# A helical minibinder against a Clostridiaceae LysM domain-containing protein

A phenylalanine lies on one of the strands of this LysM domain-containing protein from Clostridiaceae, offering an aromatic ring to an approaching binder. The same site includes a tyrosine, several leucines and cysteines, and a border of loops. The binder is a small protein of 76 residues.

Target sequence: MLNRKIQPRKPQRCFNHCAIKYTVEKEDTIHKIASNFNISLRDLKKYNRHIMNLNYITEGDVICIPKPHPHCSFIEPSSNAPKDSYVLVASSNGICILANLPPIDRLKGDYNSYYAYAMGMFNYDYVKLSNVSKNPSIWLGEIKNIELNPFTKILISANKENSSLNPPGDLVLFENT

Starting binder sequence: MFILPEFIPSIFEALQEALDNEENAKKGKKLLKGVSKQVKKEVKDPKLLKEFKEELKKIQENIQKQGKDFKIDFLD

All structures and outcomes here are computed, so they are predictions of binding and not measurements.

At the start, the binder's first helix lies against target residues including Cys72, Cys96 and Leu98, while its second helix meets Phe74, Tyr86 and Val132. Each trial applies a set of mutations to the running best, initially the starting design, and is compared with it.

## Trial 1

Phe7 to Tyr, Glu17 to Arg and Asp20 to Gln, all in the first helix, lower predicted affinity. The binder shifts. Phe7 lies against the target's Cys96, Gly141 and Glu142, but Tyr7 keeps only Glu142, perhaps because its hydroxyl is awkward to bury. Arg17 holds the target's Cys72 but loses His71, and position 20 makes no lasting contact in either form.

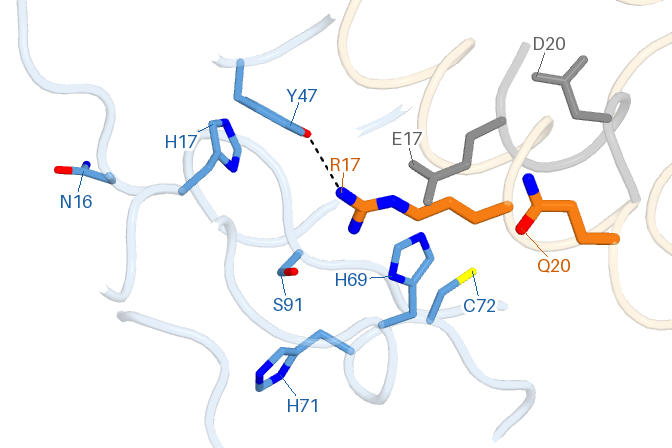
Glu17 to Arg and Asp20 to Gln near the target's His69, His71 and Cys72, with old side chains gray, new ones orange and target residues blue. Dashes in these pictures mark polar contacts in a single prediction; the text follows the consensus of the predictions, so the two can differ.

## Trial 2

With Lys27 to Ala and Lys33 to Leu in the second helix, predicted affinity falls sharply. The variant has no reliable placement on the target. Lys27 rests against the target's Phe74 and Tyr86, aromatic rings that suit lysine's long carbon chain and positive tip. Alanine offers neither feature, making it the likelier cause, since Lys33 has no stable partner to lose.

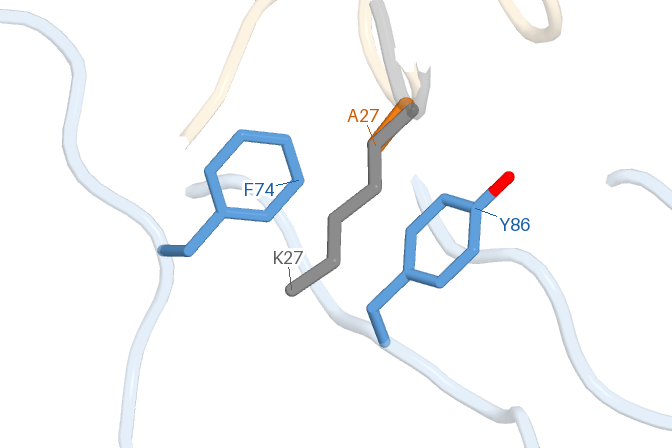
Lys27 to Ala, overlaid on the earlier pose, with the target's Phe74 and Tyr86.

## Trial 3

Phe7 to Met, Ala14 to Arg and Glu17 to Pro in the first helix are together expected to hurt. Met7 only grazes the target's Glu142. Arg14 reaches His71 and Ser91, but Pro17, a poor helix former, gives up the glutamate's contacts. As the binder shifts, its Leu15 moves from the target's Leu98 to Leu88, its Ala18 moves from Leu88 to Cys72, and its Ile11 meets Cys96. These gains apparently fail to cover the losses.

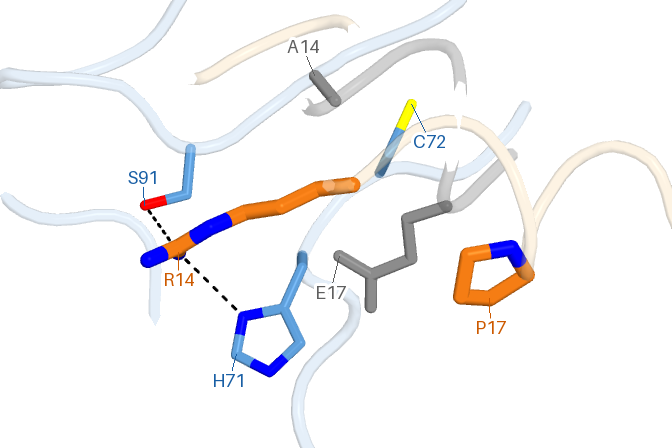
Ala14 to Arg and Glu17 to Pro with the target's His71, Cys72 and Ser91, the old binder overlaid on the new pose.

## Trial 4

Phe7 to Leu and Lys27 to Trp, one in each helix, give much lower predicted affinity. No dependable complex emerges. Leucine lacks the flat ring that covers the target's Cys96 and Gly141, and tryptophan may be too bulky for lysine's place beside Phe74 and Tyr86. Either could be responsible.

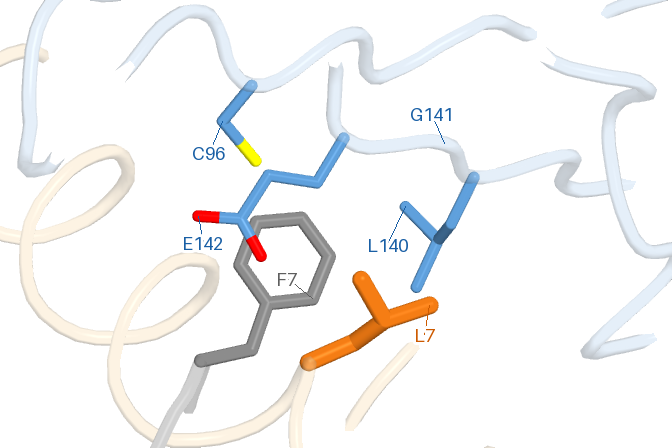
Phe7 to Leu with the target's Cys96, Leu140, Gly141 and Glu142.

## Trial 5

Leu4 to Arg, Ala14 to Leu and Leu15 to Asn are predicted to be very harmful. The binder's position becomes uncertain. In the running best, Leu4 in the N-terminal loop brushes the target's Lys144, which could repel an arginine. In the first helix, Ala14 sits close to the target's Cys72, Leu88 and Ala90, while Leu15 leans on Leu98, a hydrophobic partner ill suited to polar asparagine.

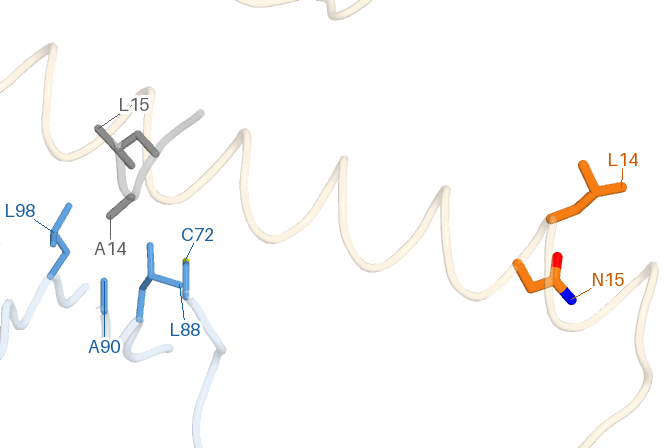
Ala14 to Leu and Leu15 to Asn, overlaid on the earlier pose, with the target's Cys72, Leu88, Ala90 and Leu98.

## Trial 6

Ile3 to Glu, Phe7 to Pro and Gln38 to Glu bring a steep fall in predicted affinity. No convincing pose remains. Ile3 in the loop and Gln38 in the second helix both touch the target's Val132, and Ile3 also meets Leu140, so the glutamates would put charge on a nonpolar surface. Proline removes the ring at position 7 and may distort the first helix.

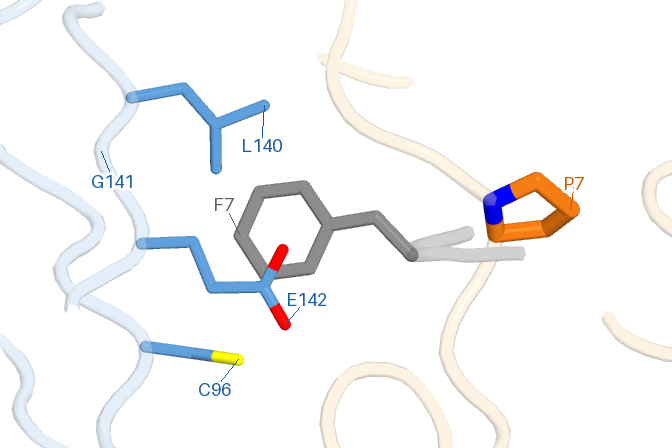
Phe7 to Pro with the target's Cys96, Leu140, Gly141 and Glu142.

## Trial 7

After Ala14 to Val and Leu15 to Ile in the first helix, predicted affinity is far lower. The binder cannot be placed with confidence, although both positions stay hydrophobic. Valine and isoleucine branch close to the backbone, which helices tolerate less well. That shape may also fit poorly near the target's Cys72 and Leu98.

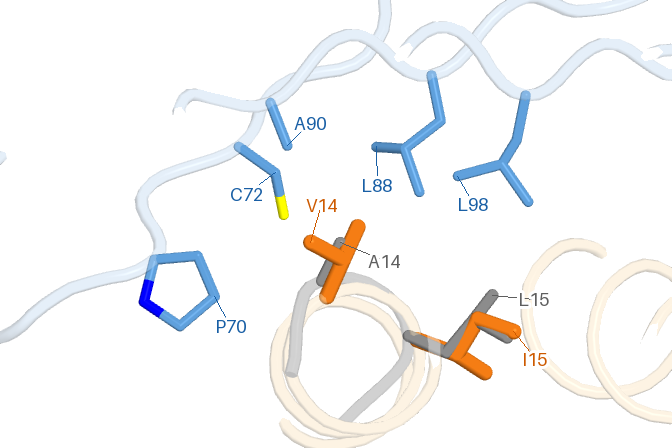
Ala14 to Val and Leu15 to Ile with the target's Cys72, Leu88, Ala90 and Leu98.

## Trial 8

With Lys37 to Glu and Gln38 to Tyr in the second helix, predicted affinity rises. Lys37's hydrogen bond to the backbone of the target's Asn135 gives way to Glu37 resting on Ser133. Tyr38 keeps the glutamine's contact with Val132 and adds Leu140, plausibly because a broad ring covers these nonpolar side chains better than an amide does. The binder shifts, drawing its Ile3 off Val132 and its Phe7 off Gly141. Neither mutation is tested alone, and both pass into the new running best.

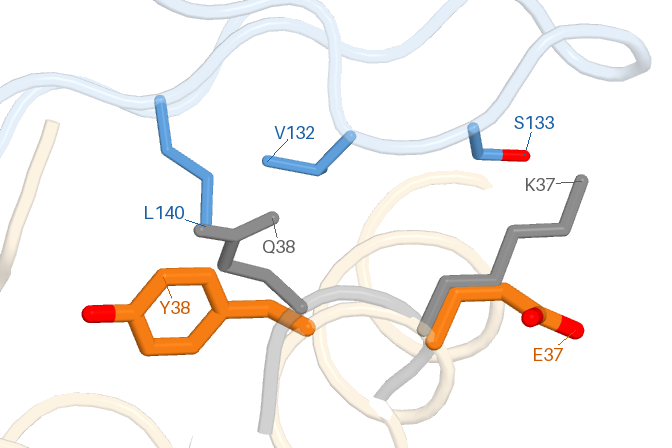
Lys37 to Glu and Gln38 to Tyr with the target's Val132, Ser133 and Leu140, the old binder overlaid on the new pose.

## Trial 9

Ser10 to Leu in the first helix and Leu31 to Pro in the second are expected to hurt badly. The variant finds no reliable pose. Ser10 merely skims the target's Ser92, but Leu31 nestles among Phe74, Tyr86, Leu88, Leu98, Ala99 and Ile138. Proline would underfill this hydrophobic hollow and disrupt the helix, so it is the stronger suspect.

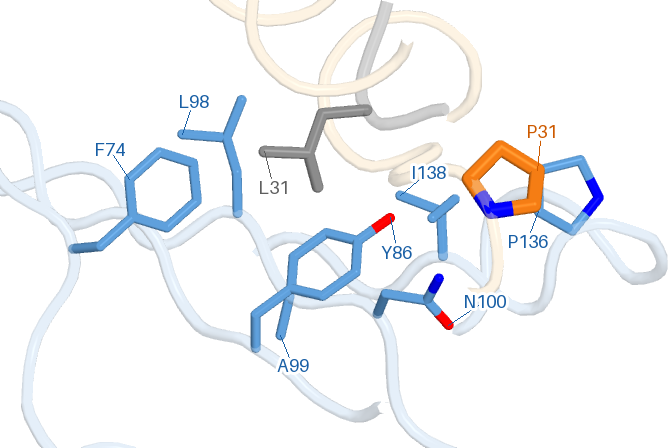
Leu31 to Pro, overlaid on the earlier pose, with the target's Phe74, Tyr86, Leu98 and Ile138.

## Trial 10

Ile3 to Val, Glu13 to Ile and Val35 to Ala lower predicted affinity. In the running best, Ile3 in the loop and Val35 in the second helix both reach the target's Leu140, which their shorter replacements miss. Ile13, in the first helix, loses the glutamate's hydrogen bond to the target's His69 and its contact with Pro70. The binder shifts, also parting its Phe7 from Glu142 and its Leu15 from Leu98.

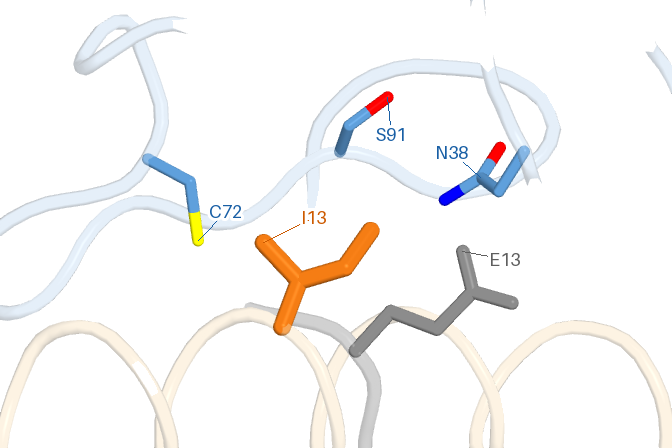
Glu13 to Ile with the target's Asn38, Cys72 and Ser91, the old binder overlaid on the new pose.

## Trial 11

Ile11 to Tyr, Ala14 to Thr and Gly34 to Lys make predicted affinity much lower. No trustworthy complex is obtained. In the first helix, Ile11 touches the target's Cys96 and Ala14 touches Cys72. In the second, Gly34 passes close to Val132, Ser133 and Ile138. Each mutation adds bulk where the chains already meet, which suggests crowding.

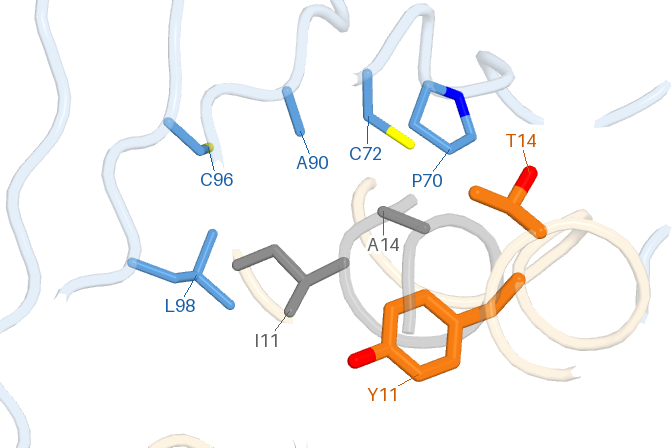
Ala14 to Thr and Ile11 to Tyr, overlaid on the earlier pose, with the target's Cys72, Cys96 and Leu98.

## Trial 12

Leu15 to Met and Lys27 to Leu, one in each helix, are predicted to be severely harmful. The pose is left unresolved. Methionine is a modest change beside the target's Leu98, whereas leucine removes both the reach and the charge of lysine at Phe74 and Tyr86. Both positions have changed in earlier unfavorable variants, so the blame cannot be assigned.

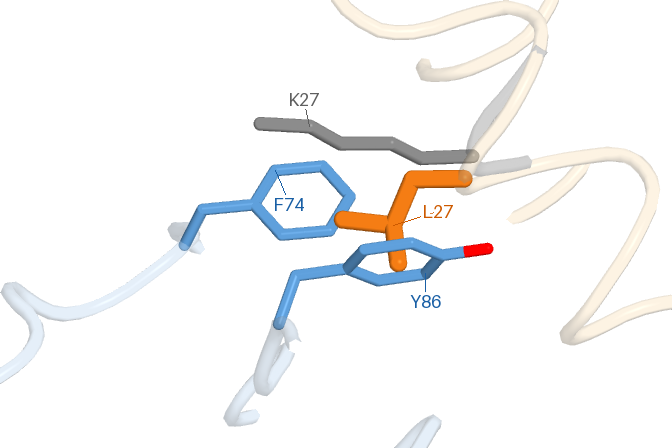
Lys27 to Leu, overlaid on the earlier pose, with the target's Phe74 and Tyr86.

## Trial 13

With Ile3 to Phe, Ile11 to Ala and Lys33 to Leu, predicted affinity is higher. In the loop, Phe3 retains the target's Leu140 and extends over Gly141 and Glu142, where glycine's lack of a side chain may let a ring lie flat. Ala11 in the first helix only brushes Cys96, which isoleucine pressed against, and Leu98. The binder shifts, bringing its Phe7 onto Leu140. Leu33 in the second helix stays clear of the target, like the lysine before it, and its presence here points further toward Lys27 to Ala as the problem in trial 2. All three mutations join the running best and share the credit.

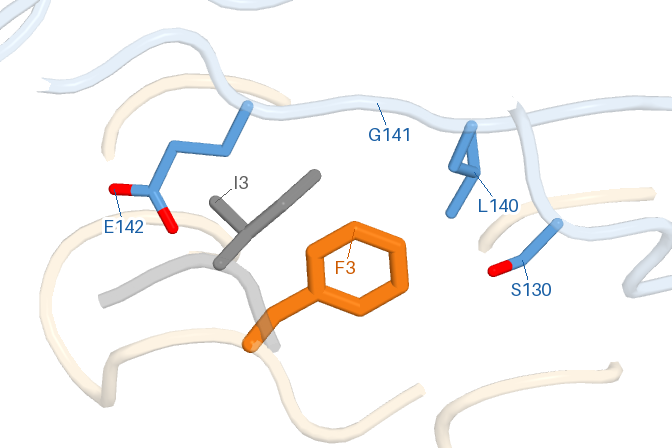
Ile3 to Phe with the target's Ser130, Leu140, Gly141 and Glu142.

## Trial 14

Phe7 to Leu in the first helix, with Asn24 to Tyr and Lys27 to Leu in the second, lowers predicted affinity greatly. The binder adopts a different pose. Leu7 now meets the target's Phe74 and Tyr86, formerly the partners of Lys27, while Leu27 takes over Phe7's patch at Cys96, Leu140 and Glu142. Tyr24 lands on Ser130 and Val132, away from the asparagine's partner, Phe74. The exchange suggests that the original side chains help orient the binder.

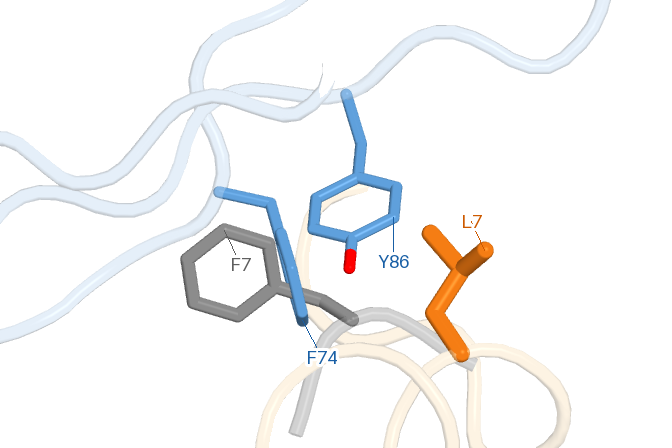
Phe7 to Leu with the target's Phe74 and Tyr86, the old binder overlaid on the new pose.

## Trial 15

Ile8 to Leu in the first helix and Lys29 to Ile in the second are expected to hurt. Neither position holds a contact with the target before or after, although the binder's Tyr38 loses the target's Leu140. The contacts do not show how these mutations cause that.

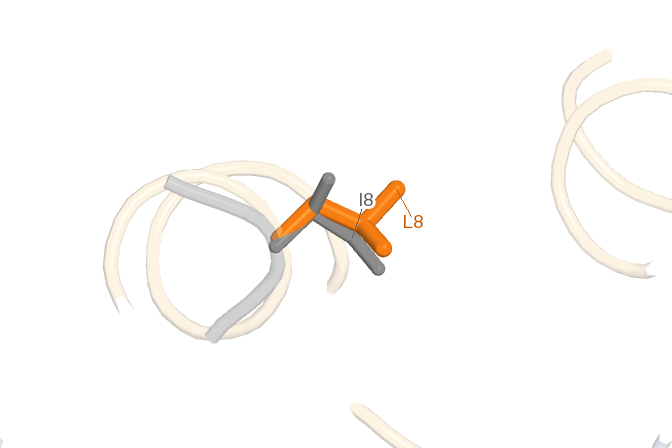
Ile8 to Leu, with no target residue near enough to be drawn.

## Trial 16

With Phe7 to Tyr in the first helix and Lys30 to Asn in the second, predicted affinity falls. Tyr7 trades the target's Cys96 for Gly141, and Asn30 swaps lysine's contact with Pro136 for a hydrogen bond to Tyr86. In the shifted pose, the binder's Leu4 gains Ser130 and Leu140, and its Glu6 forms a salt bridge with Lys144. However, its Val35 and Tyr38 both leave Leu140, and that lost packing may outweigh the new bonds.

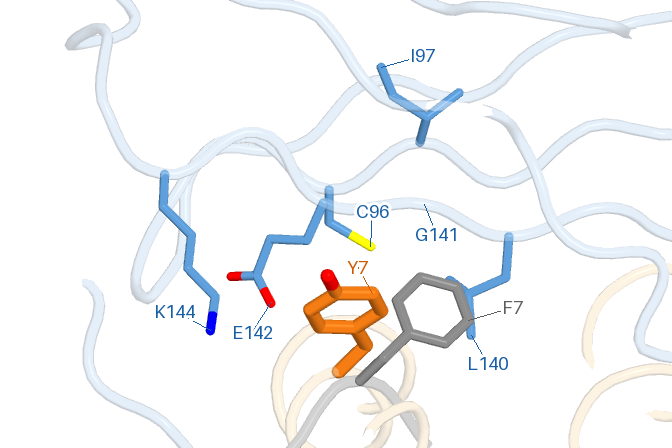
Phe7 to Tyr with the target's Cys96, Leu140, Gly141, Glu142 and Lys144.

## Trial 17

Ala18 to Tyr, Leu31 to Phe and Val35 to Phe are predicted to be very harmful. The binder has no dependable placement. Ala18 in the first helix lies just off the target's Phe74 and Leu88. In the second helix, Leu31 already occupies the hydrophobic hollow and Val35 meets the target's Leu140. Adding rings at all three positions probably overfills the interface.

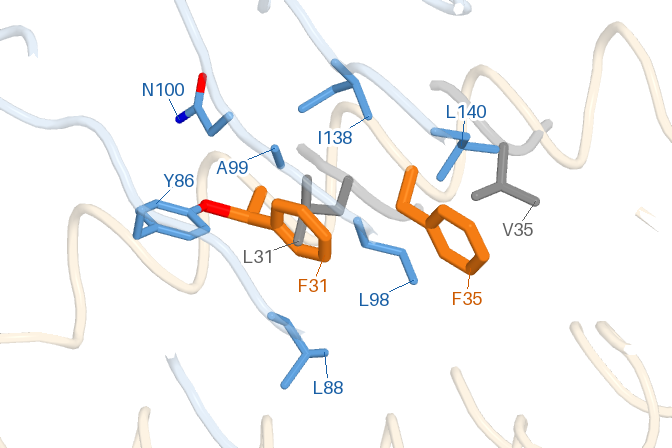
Leu31 to Phe and Val35 to Phe with the target's Tyr86, Leu98, Ile138 and Leu140.

## What the target wants from a binder

The overall best design comes from trial 13 and carries Ile3 to Phe, Ile11 to Ala, Lys33 to Leu, Lys37 to Glu and Gln38 to Tyr. Its predicted affinity is far higher than the starting design's, and its interface is modelled with confidence.

Final binder sequence: MFFLPEFIPSAFEALQEALDNEENAKKGKKLLLGVSEYVKKEVKDPKLLKEFKEELKKIQENIQKQGKDFKIDFLD

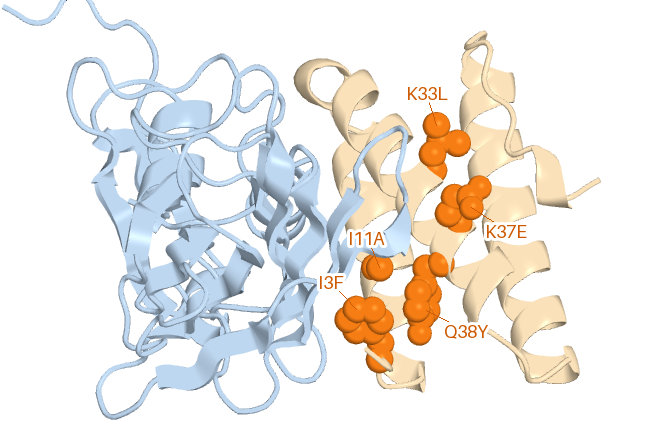
The final complex, with the target pale blue, the binder pale orange and side chains that differ from the start as orange spheres.

Because mutations always come in groups, the preferences at single positions are inferences. The predictions favor leucine at binder position 31, in the hollow lined by the target's Phe74, Tyr86, Leu88, Leu98, Ala99 and Ile138. They also favor a long, positive lysine at 27 against Phe74 and Tyr86, and leucine at 15 against Leu98.

Around the target's Leu140, they favor broad nonpolar cover from the binder's Phe3, Phe7, Val35 and Tyr38, with Phe7 also reaching Cys96 and Tyr38 reaching Val132. Small residues suit the close approaches at binder positions 11, 14, 18 and 34.

The predictions argue against replacing Phe7, Leu15, Lys27 or Leu31, even with similar residues. They also disfavor proline in the contacting helices, extra bulk where the chains already meet, and polar bonds gained at the cost of packing on the target's Leu140.